User: A phenylalanine on a strand, beside a hydrophobic stretch of helix, marks this site on a DUF1659 domain-containing protein from Clostridium. What does an antibody Fv need to bind there?

Target: MAVNKVLTNCSLTIEVQKGVDKQGDPVFKKKTFSNLNPDITDEAAYEIGNAFKNILDGETRSTFLNNTNKLMRA

Starting Fv: VH: QVQLQQSGAELVKPGASVKLSCKASGYTLEDYAMNWVRQRPEQGLEWIGWINAEQGLKQYNEKFKGKATLTTDTSSSTAYMQLSRLTSEDSAVYFCARSPLGQPFDYWGQGTLVTVSA VL: DIVMTQSPATLSVTPGDRVSLSCRASQSVSALLHWYQQKSHESPRLLIKYVKTLDSGIPSRFSGSGSGSDFTLSINSVEPEDVGVYYCQNSNLLGATFGAGTKLELK

This is the structural model for those sequences.
């Protein structure tokens, strides 16, 4: 029996500035949007991440796409 | 199984307000956005806005700002839309529809008919 | 402000026909383009997501294609139950915009 991989969970994490440290360097925290459609494309996920900064308070930087895959025999 | 059960038809007078409900079952309401969509007679679909309780976020179509107010009650798994200062232009079927935030609408309620008549 | 333009407004077909429905966005929407079917007196149903991915349970005679701002929904062999209105949609965190719809009807 072949082993199949099924994408079962997808989430998007954005780094958002929440202030500065004592040296004046930006401090970032992660904000995660869960339950993205597992069929989302990389391009669509990136565009969703870009829109996110328009509704969050603070400067943003990295955007991460997190995938969870279930392994199972066919 | 995911289901969205909407409140029954409303017959109201111009100038009144109405509060429509959308009860979610088969999933945790706050984990997804709830969208609202208007369909006037013989017309297409107009997106009104979404609300997401987990993120504490809302977005409205500019056309509906001041007209629609979106809320949720997580203890009853129900989303609400209040429509205010109703006119005959507001007579329509109103749908609720679930989505992952910013994603396609994967489940729809059956719609609620609102009729605004003098 | 994104405008979604669908054509034709109405399409009259015979069962077995291959048909194509057009959707054009006023600016690029990348892969954030989805299709819905609405049969008479029913709620809309998600048909195709992210341009070309069929939603679960959708018959394989449906397909989507396109990129950027020009998209097509195809039905490779129309069946009587496909009668209804087809809407394209762009959706992201900032909102959603539907096209005006293409009505598919039998001759």
């Amino acid at each position: 029996m072949a082993v199949n991989k099924v994408l079962t969970n997808c989430s998007l994490t954005i780094e958002v500035q929440k202030g500065v440290d004592k040296q004046g360097d930006p401090v970032f925290k992660k904000k995660t949007f869960s339950n993205l459609n597992p069929d989302i494309t990389d391009e669509a996920a990136y565009e969703i991440g870009n829109a996110f900064k328009n509704i969050l308070d603070g400067e943003t930087r990295s955007t991460f796409l997190n995938n969870t895959n279930k392994l199972m025999r066919a | 199984q995911v289901q969205l059960q909407q409140s029954g038809a409303e017959l109201v007078k111009p100038g009144a307000s109405v509060k429509l409900s959308c009860k979610a079952s088969g999933y945790t309401l706050e984990d997804y956005a709830m969208n609202w969509v208007r369909q006037r007679p013989e017309q297409g679909l107009e997106w009104i806005g979404w609300i997401n309780a987990e993120q504490g976020l809302k977005q409205y179509n500019e056309k509906f700002k001041g007209k629609a107010t979106l809320t949720t009650d997580t203890s009853s798994s129900t989303a609400y839309m209040q429509l205010s200062r109703l006119t005959s232009e507001d007579s329509a079927v109103y749908f609720c529809a679930r989505s992952p935030l910013g994603q396609p609408f994967d489940y729809w309620g059956q719609g609620t008919l609102v009729t605004v008549s003098a | 402000d994104i405008v979604m333009t669908q054509s034709p407004a109405t399409l009259s077909v015979t069962p077995g026909d291959r048909v194509s429905l057009s959707c054009r966005a006023s600016q690029s929407v990348s892969a954030l383009l989805h299709w819905y079917q609405q049969k008479s007196h029913e709620s809309p149903r998600l048909l195709i997501k992210y341009v070309k991915t069929l939603d679960s349970g959708i018959p394989s005679r449906f397909s989507g294609s396109g990129s950027g701002s020009d998209f097509t929904l195809s039905i490779n062999s129309v069946e009587p139950e496909d009668v209804g209105v087809y809407y394209c949609q762009n959706s992201n965190l900032l909102g959603a915009t539907f096209g005006a719809g293409t009505k598919l009807e039998l001759k």

Expert: That residue is Phe33, and the helical residues include Ala44, Glu47, Ile48, Ala51, Phe52 and Ile55. A loop contributes Asn35, Asn37, Asp39 and Ile40. Numbering is sequential along each chain; antibody residues are marked heavy or light, and unmarked ones are the target's. Every structure and binding change here comes from a model's assessment of the interface, with nothing measured.

User: The first trial is light T53D. The threonine rests against Asp39.

Expert: Predicted affinity falls. The model cannot place this variant reliably, but a carboxylate beside Asp39 would be expected to repel it.

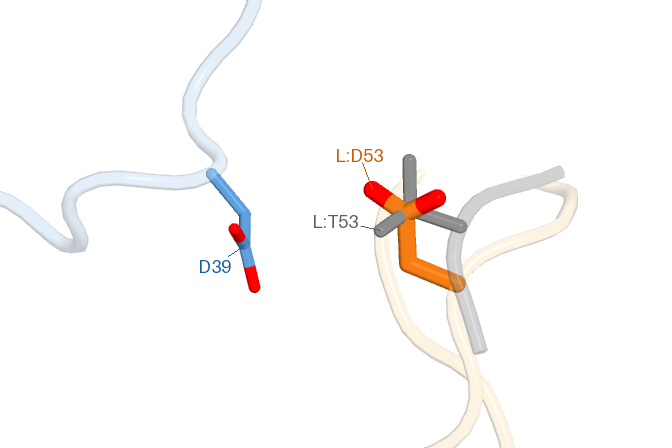
Light T53D near Asp39, with the old side chain gray, the new one orange and target residues blue. Throughout, dashed lines are the polar contacts of just the one model drawn; the discussion ignores those that don't recur across predictions.

User: What about heavy Y32F + light Y50K + light S91W? Heavy Tyr32 touches Asn35, light Tyr50 covers Asn37, Asp39, Ile40 and Ala44, and light Ser91 grazes Ile48.

Expert: It scores far below the start, with no trustworthy pose. Losing the broad light Tyr50 ring may hurt, but the three effects cannot be separated.

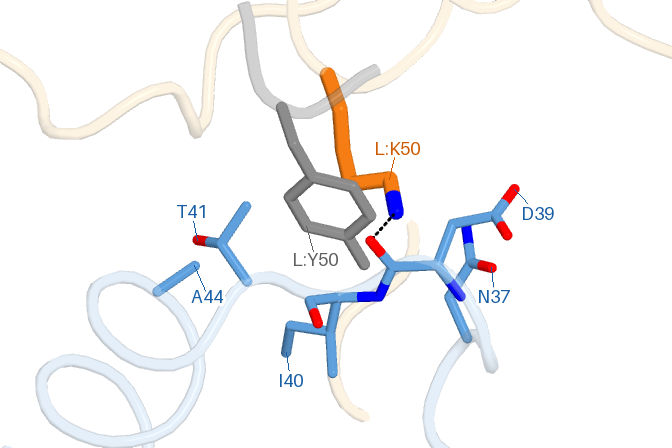
Light Y50K with Asn37, Asp39, Ile40 and Ala44.

User: Take heavy Q55V + heavy Q103M + light T53R. Heavy Gln55 lies against Lys31 and Phe33, hydrogen bonding to Lys31 and the Thr32 backbone. Heavy Gln103 brushes Asn37, Ile40 and Ile48, and light Thr53 meets Asp39.

Expert: This is a poorer predicted binder than the start. Its placement is too uncertain to show which substitution is responsible.

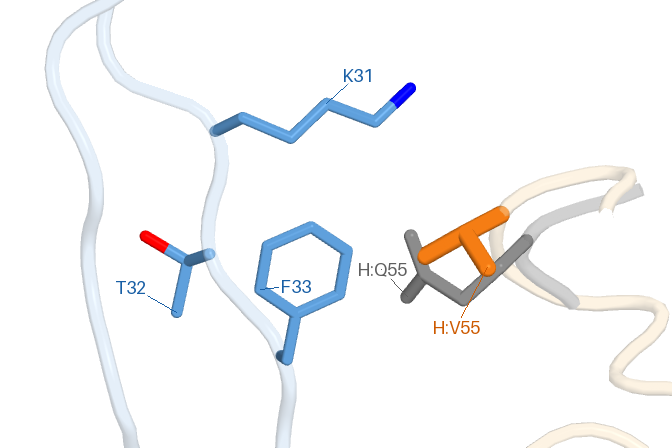
Heavy Q55V beside Lys31, Thr32 and Phe33.

User: And heavy Q55F alone, replacing that same hydrogen-bonding glutamine?

Expert: The score is about level, so the start stays. The ring keeps contact with Lys31 and Phe33 but loses both hydrogen bonds, and heavy Pro100 leaves Leu36. Aromatic packing may offset the lost polar interactions.

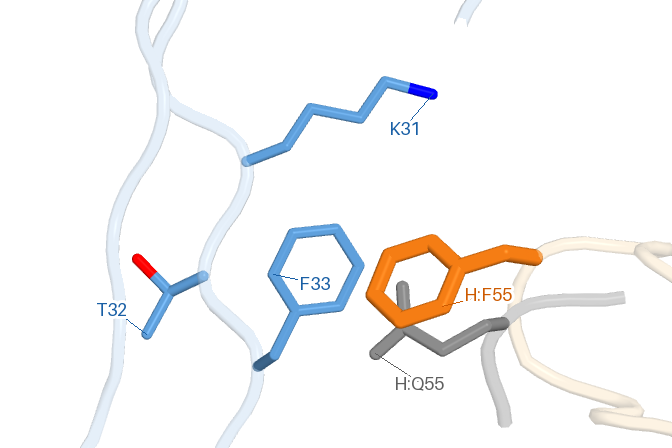
Heavy Q55F with Lys31, Thr32 and Phe33.

User: Light Leu32 sits against Ala44 and Ile48. How does light L32F fare?

Expert: It is inferior to the start by the score. No dependable structure emerges, though a rigid ring may fit this part of the helix less well than leucine.

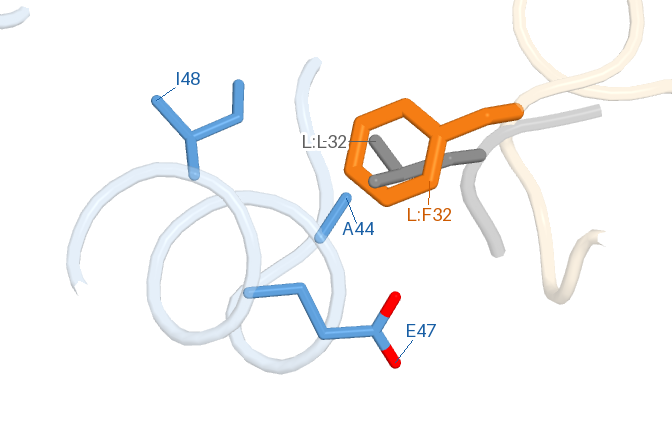
Light L32F near Ala44, Glu47 and Ile48.

User: Next is heavy K58I + heavy P104E + light T53K. Heavy Lys58 has no consistent contact, heavy Pro104 just reaches Asn37, and light Thr53 adjoins Asp39.

Expert: Predicted affinity rises, making this the best design so far. Heavy Glu104 hydrogen bonds to Asn37, light Lys53 skims Asp39 and Thr41, and heavy Ile58 stays off the target. Heavy Leu101 gains Leu36 and a backbone hydrogen bond with Asn35, and light Ser30 bonds to Glu47, although heavy Gln55 loses its Thr32 bond. The new polar contacts and a positive charge near Asp39 plausibly help, but no substitution is isolated.

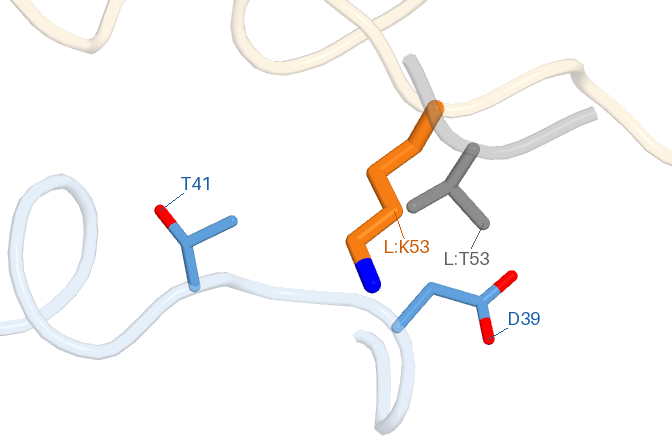
Light T53K beside Asp39 and Thr41.

User: On that design, what does light K52S + light N92H do? Light Lys52 makes no regular contact, and light Asn92 grazes Ala51.

Expert: It is a better predicted binder, and both substitutions carry forward. Light Ser52 remains clear of the target, while light His92 brushes Glu47. Heavy Glu54 gains a bond to the Ser34 backbone, heavy Leu57 reaches Phe52 and light Leu94 meets Ala51, as light Leu93 eases off the helix. The substituted residues' own contacts explain little, so the benefit may be indirect.

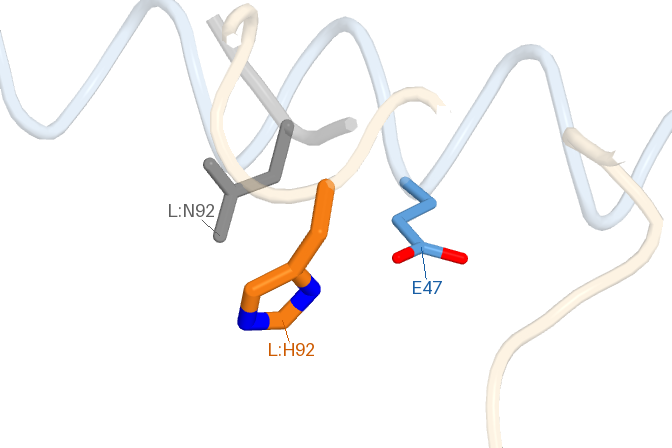
Light N92H next to Glu47.

User: Light Leu32 now touches Ala44, Glu47 and Ile48. What happens with light L32R?

Expert: Predicted affinity falls sharply. Arginine keeps only Ala44 and forms no salt bridge with Glu47, while heavy Leu57 loses Phe52. Covering Ile48 with a nonpolar side chain seems more valuable than offering Glu47 an opposite charge.

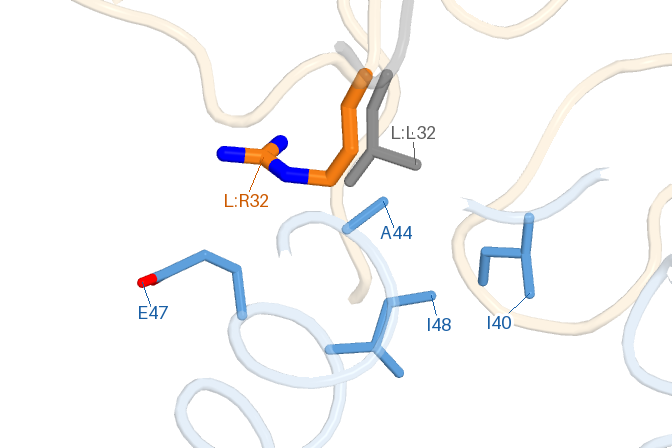
Light L32R with Ile40, Ala44, Glu47 and Ile48.

User: Consider light L32A + light L93R, changing that same leucine and light Leu93, which has only faint contact with Ala51 and Asn54.

Expert: The pair scores below the best design so far. Light Ala32 hardly reaches Ala44, light Arg93 only skims Ala51, and heavy Glu54 loses its bonds to Ser34. Either substitution could contribute, but together with the phenylalanine and arginine results, this suggests light position 32 suits leucine's size and shape.

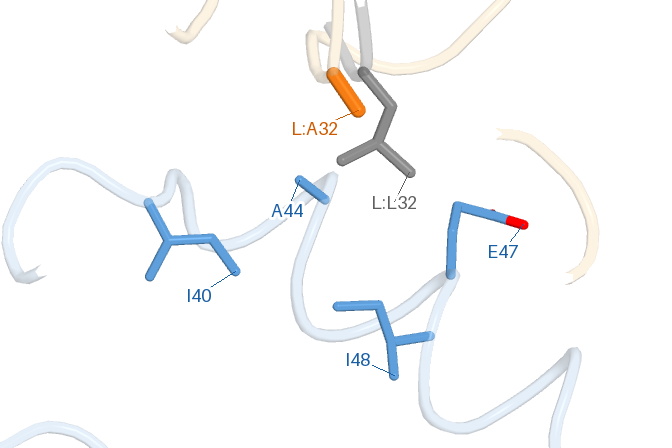
Light L32A with Ile40, Ala44, Glu47 and Ile48.

User: How about heavy L101E + light S30R + light Y50H? Heavy Leu101 contacts Phe33, Ser34, Asn35, Leu36 and Phe52, with a backbone bond to Asn35. Light Ser30 bonds to Glu47, and light Tyr50 spans Asn37, Asp39 and Ile40.

Expert: This is a much poorer predicted binder, and its pose is unresolved. Burying a carboxylate among hydrophobic side chains is probably costly, though the other substitutions also disturb established contacts.

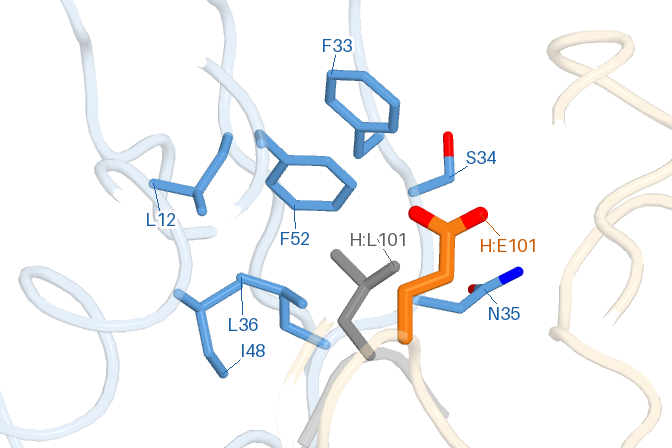
Heavy L101E among Leu12, Phe33, Leu36, Ile48 and Phe52.

User: Then heavy D31G + heavy E54H. Heavy Asp31 bonds to Asn35 through its backbone, and heavy Glu54 bonds to both the side chain and backbone of Ser34.

Expert: By the score it is far inferior. Heavy Gly31 only grazes Ser34 and Asn35, heavy His54 finds no lasting partner, and heavy Leu101 loses Ser34, Leu36 and its Asn35 bond. Despite new bonds from heavy Glu30 and heavy Gln103, the hold on this strand and loop appears to loosen.

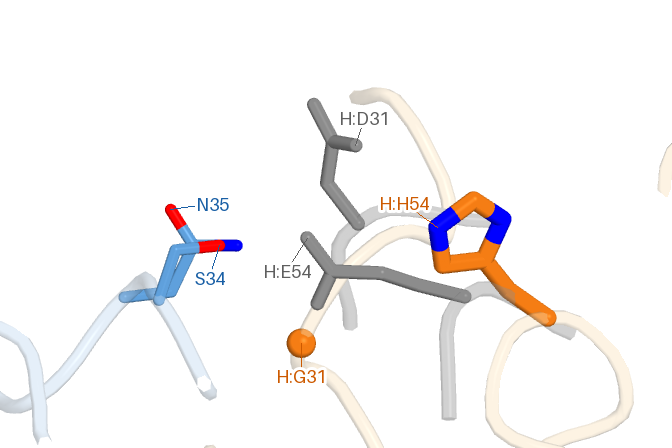
Heavy D31G + heavy E54H near Ser34 and Asn35.

User: Heavy Asn52 has no consistent contact with the target. What comes of heavy N52Y?

Expert: It scores above the best design so far and takes its place. The tyrosine lies against Phe33 and Phe52. Heavy Trp50 also gains Ile55, heavy Leu57 gains Phe33, and heavy Leu101 reaches Leu12. The hydrogen bonds from heavy Asp31 and heavy Glu54 disappear, so fuller aromatic and hydrophobic packing apparently outweighs them.

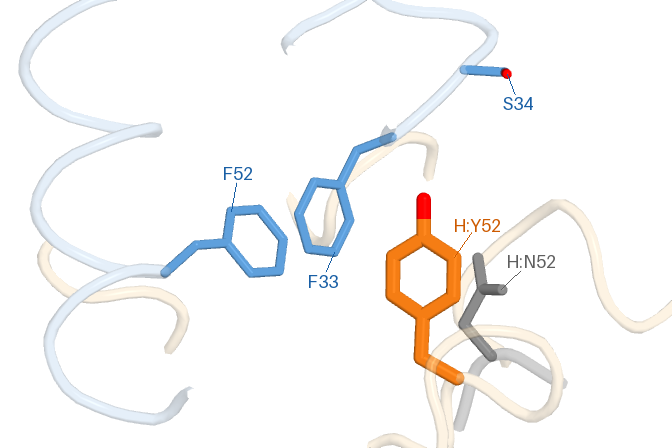
Heavy N52Y with Phe33, Ser34 and Phe52.

User: From there, what about heavy Y32T + light Y50S? Heavy Tyr32 rests on Asn35, and light Tyr50 on Asn37 and Ile40.

Expert: Predicted affinity falls a long way. Heavy Thr32 scarcely reaches Asn35, light Ser50 loses touch, and heavy Leu101 gives up Leu12 and Leu36. Hydrogen bonds appear elsewhere, but small side chains probably cannot replace the surface these rings cover. Which ring matters more remains open.

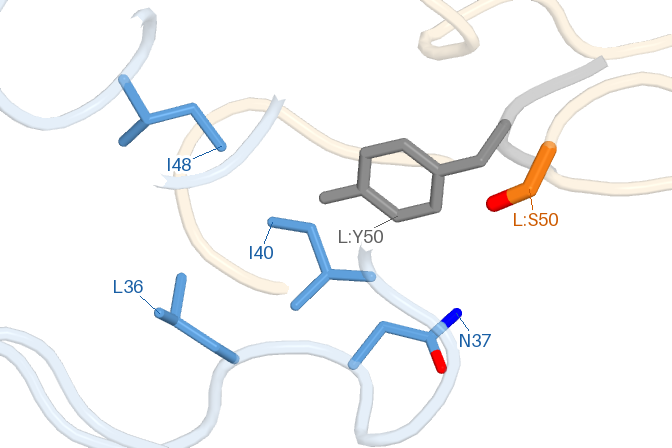
Light Y50S with Leu36, Asn37, Ile40 and Ile48.

User: Light Leu94 contacts Ala51, Phe52 and Ile55. How does light L94F compare?

Expert: It scores far below the best design so far. Phenylalanine retains only Ile55, while heavy Leu57 loses Phe33 and heavy Leu101 loses Leu12. The flat ring seems to fit the helix poorly and unsettle the neighboring packing.

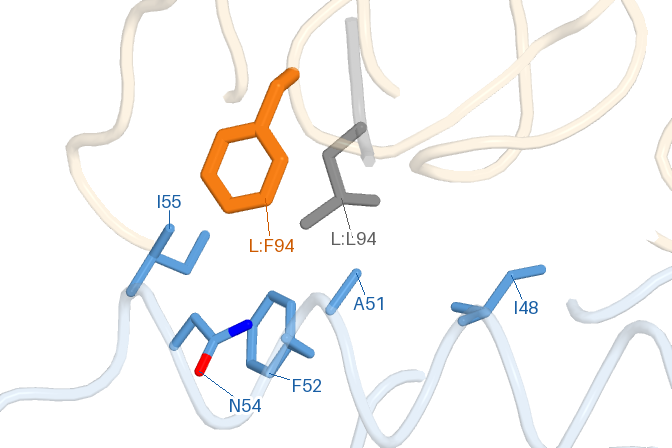
Light L94F with Ile48, Ala51, Phe52 and Ile55.

User: What of heavy E104D + light S30Q? Heavy Glu104 hydrogen bonds to Asn37, and light Ser30 to Glu47.

Expert: The result is a far poorer predicted binder. Heavy Asp104 keeps the Asn37 bond, whereas light Gln30 touches Glu43 and Glu47 without bonding. Light His92 also loses a hydrogen bond to Glu47 and heavy Leu57 leaves Phe33, though light Lys49 gains a salt bridge with Asp39. The lost Glu47 bonds are a plausible cause, but the shorter aspartate may contribute.

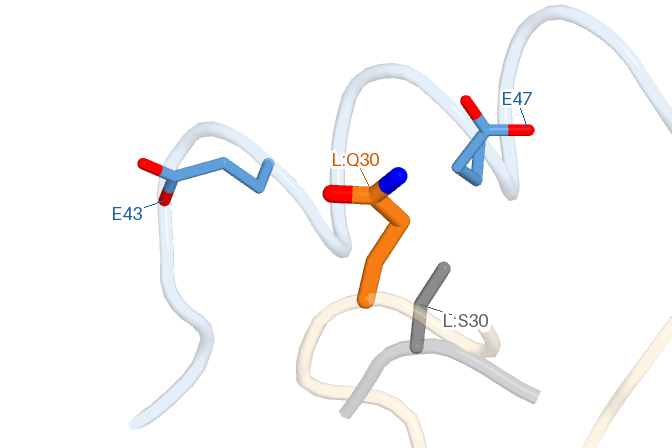
Light S30Q beside Glu43 and Glu47.

User: And light L94E, replacing the leucine that lies on Ala51, Phe52 and Ile55?

Expert: Predicted affinity falls steeply. The pose shifts, leaving the glutamate just brushing Asn54, while heavy Trp50 loses Ile55 and heavy Tyr52 loses Phe33. This nonpolar patch likely rejects a charge, and given the phenylalanine result, shape seems to matter too.

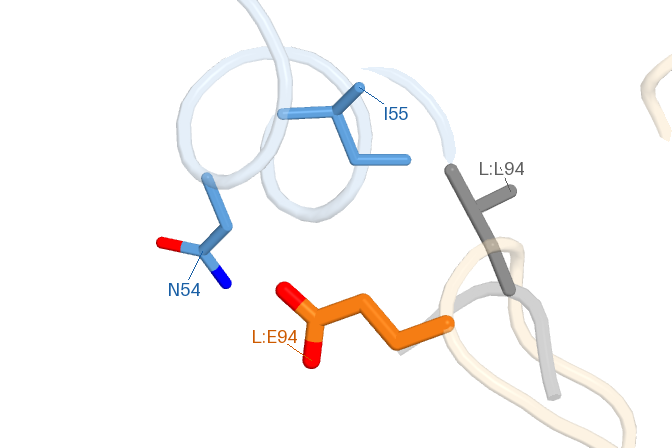
Light L94E near Asn54 and Ile55, with the old binder overlaid on the new pose.

User: Which design comes out best overall?

Expert: The one carrying heavy N52Y + heavy K58I + heavy P104E + light K52S + light T53K + light N92H. It scores far above the start, with moderate confidence in its predicted interface.

Final Fv: VH: QVQLQQSGAELVKPGASVKLSCKASGYTLEDYAMNWVRQRPEQGLEWIGWIYAEQGLIQYNEKFKGKATLTTDTSSSTAYMQLSRLTSEDSAVYFCARSPLGQEFDYWGQGTLVTVSA VL: DIVMTQSPATLSVTPGDRVSLSCRASQSVSALLHWYQQKSHESPRLLIKYVSKLDSGIPSRFSGSGSGSDFTLSINSVEPEDVGVYYCQNSHLLGATFGAGTKLELK

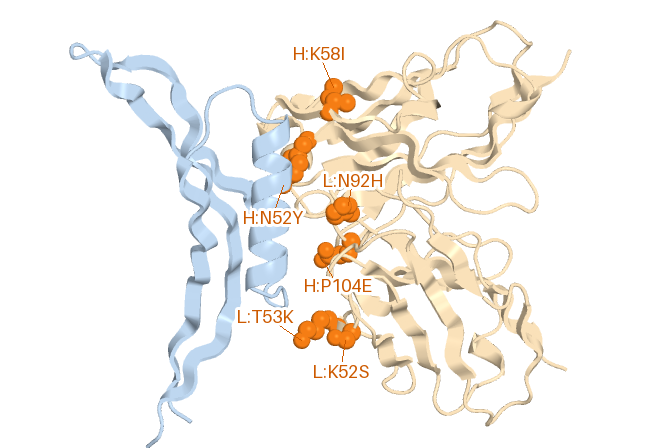
The whole final complex, with the target pale blue, the binder pale orange and side chains that differ from the start as orange spheres.

User: So what does this target want from a binder?

Expert: The predictions favor close hydrophobic cover of Phe33, Phe52 and their neighbors. Heavy Tyr52 supplies an aromatic ring, with heavy Leu57 and heavy Leu101 alongside and heavy Trp50 on Ile55. Along the helix, leucine is preferred at light 32, against Ile48, and at light 94, against Ala51, Phe52 and Ile55.

Around that core, the favored design keeps tyrosines at heavy 32 and light 50 over the loop. Heavy Glu104 hydrogen bonds to Asn37, light Ser30 and light His92 bond to Glu47, and light Lys53 sits by Asp39, although these positions changed only in combinations. Heavy 55 tolerates glutamine or phenylalanine.

The predictions argue against an acid beside Asp39, charges on the hydrophobic patch, phenylalanine in place of either light-chain leucine on the helix, and shrinking the two tyrosines over the loop together.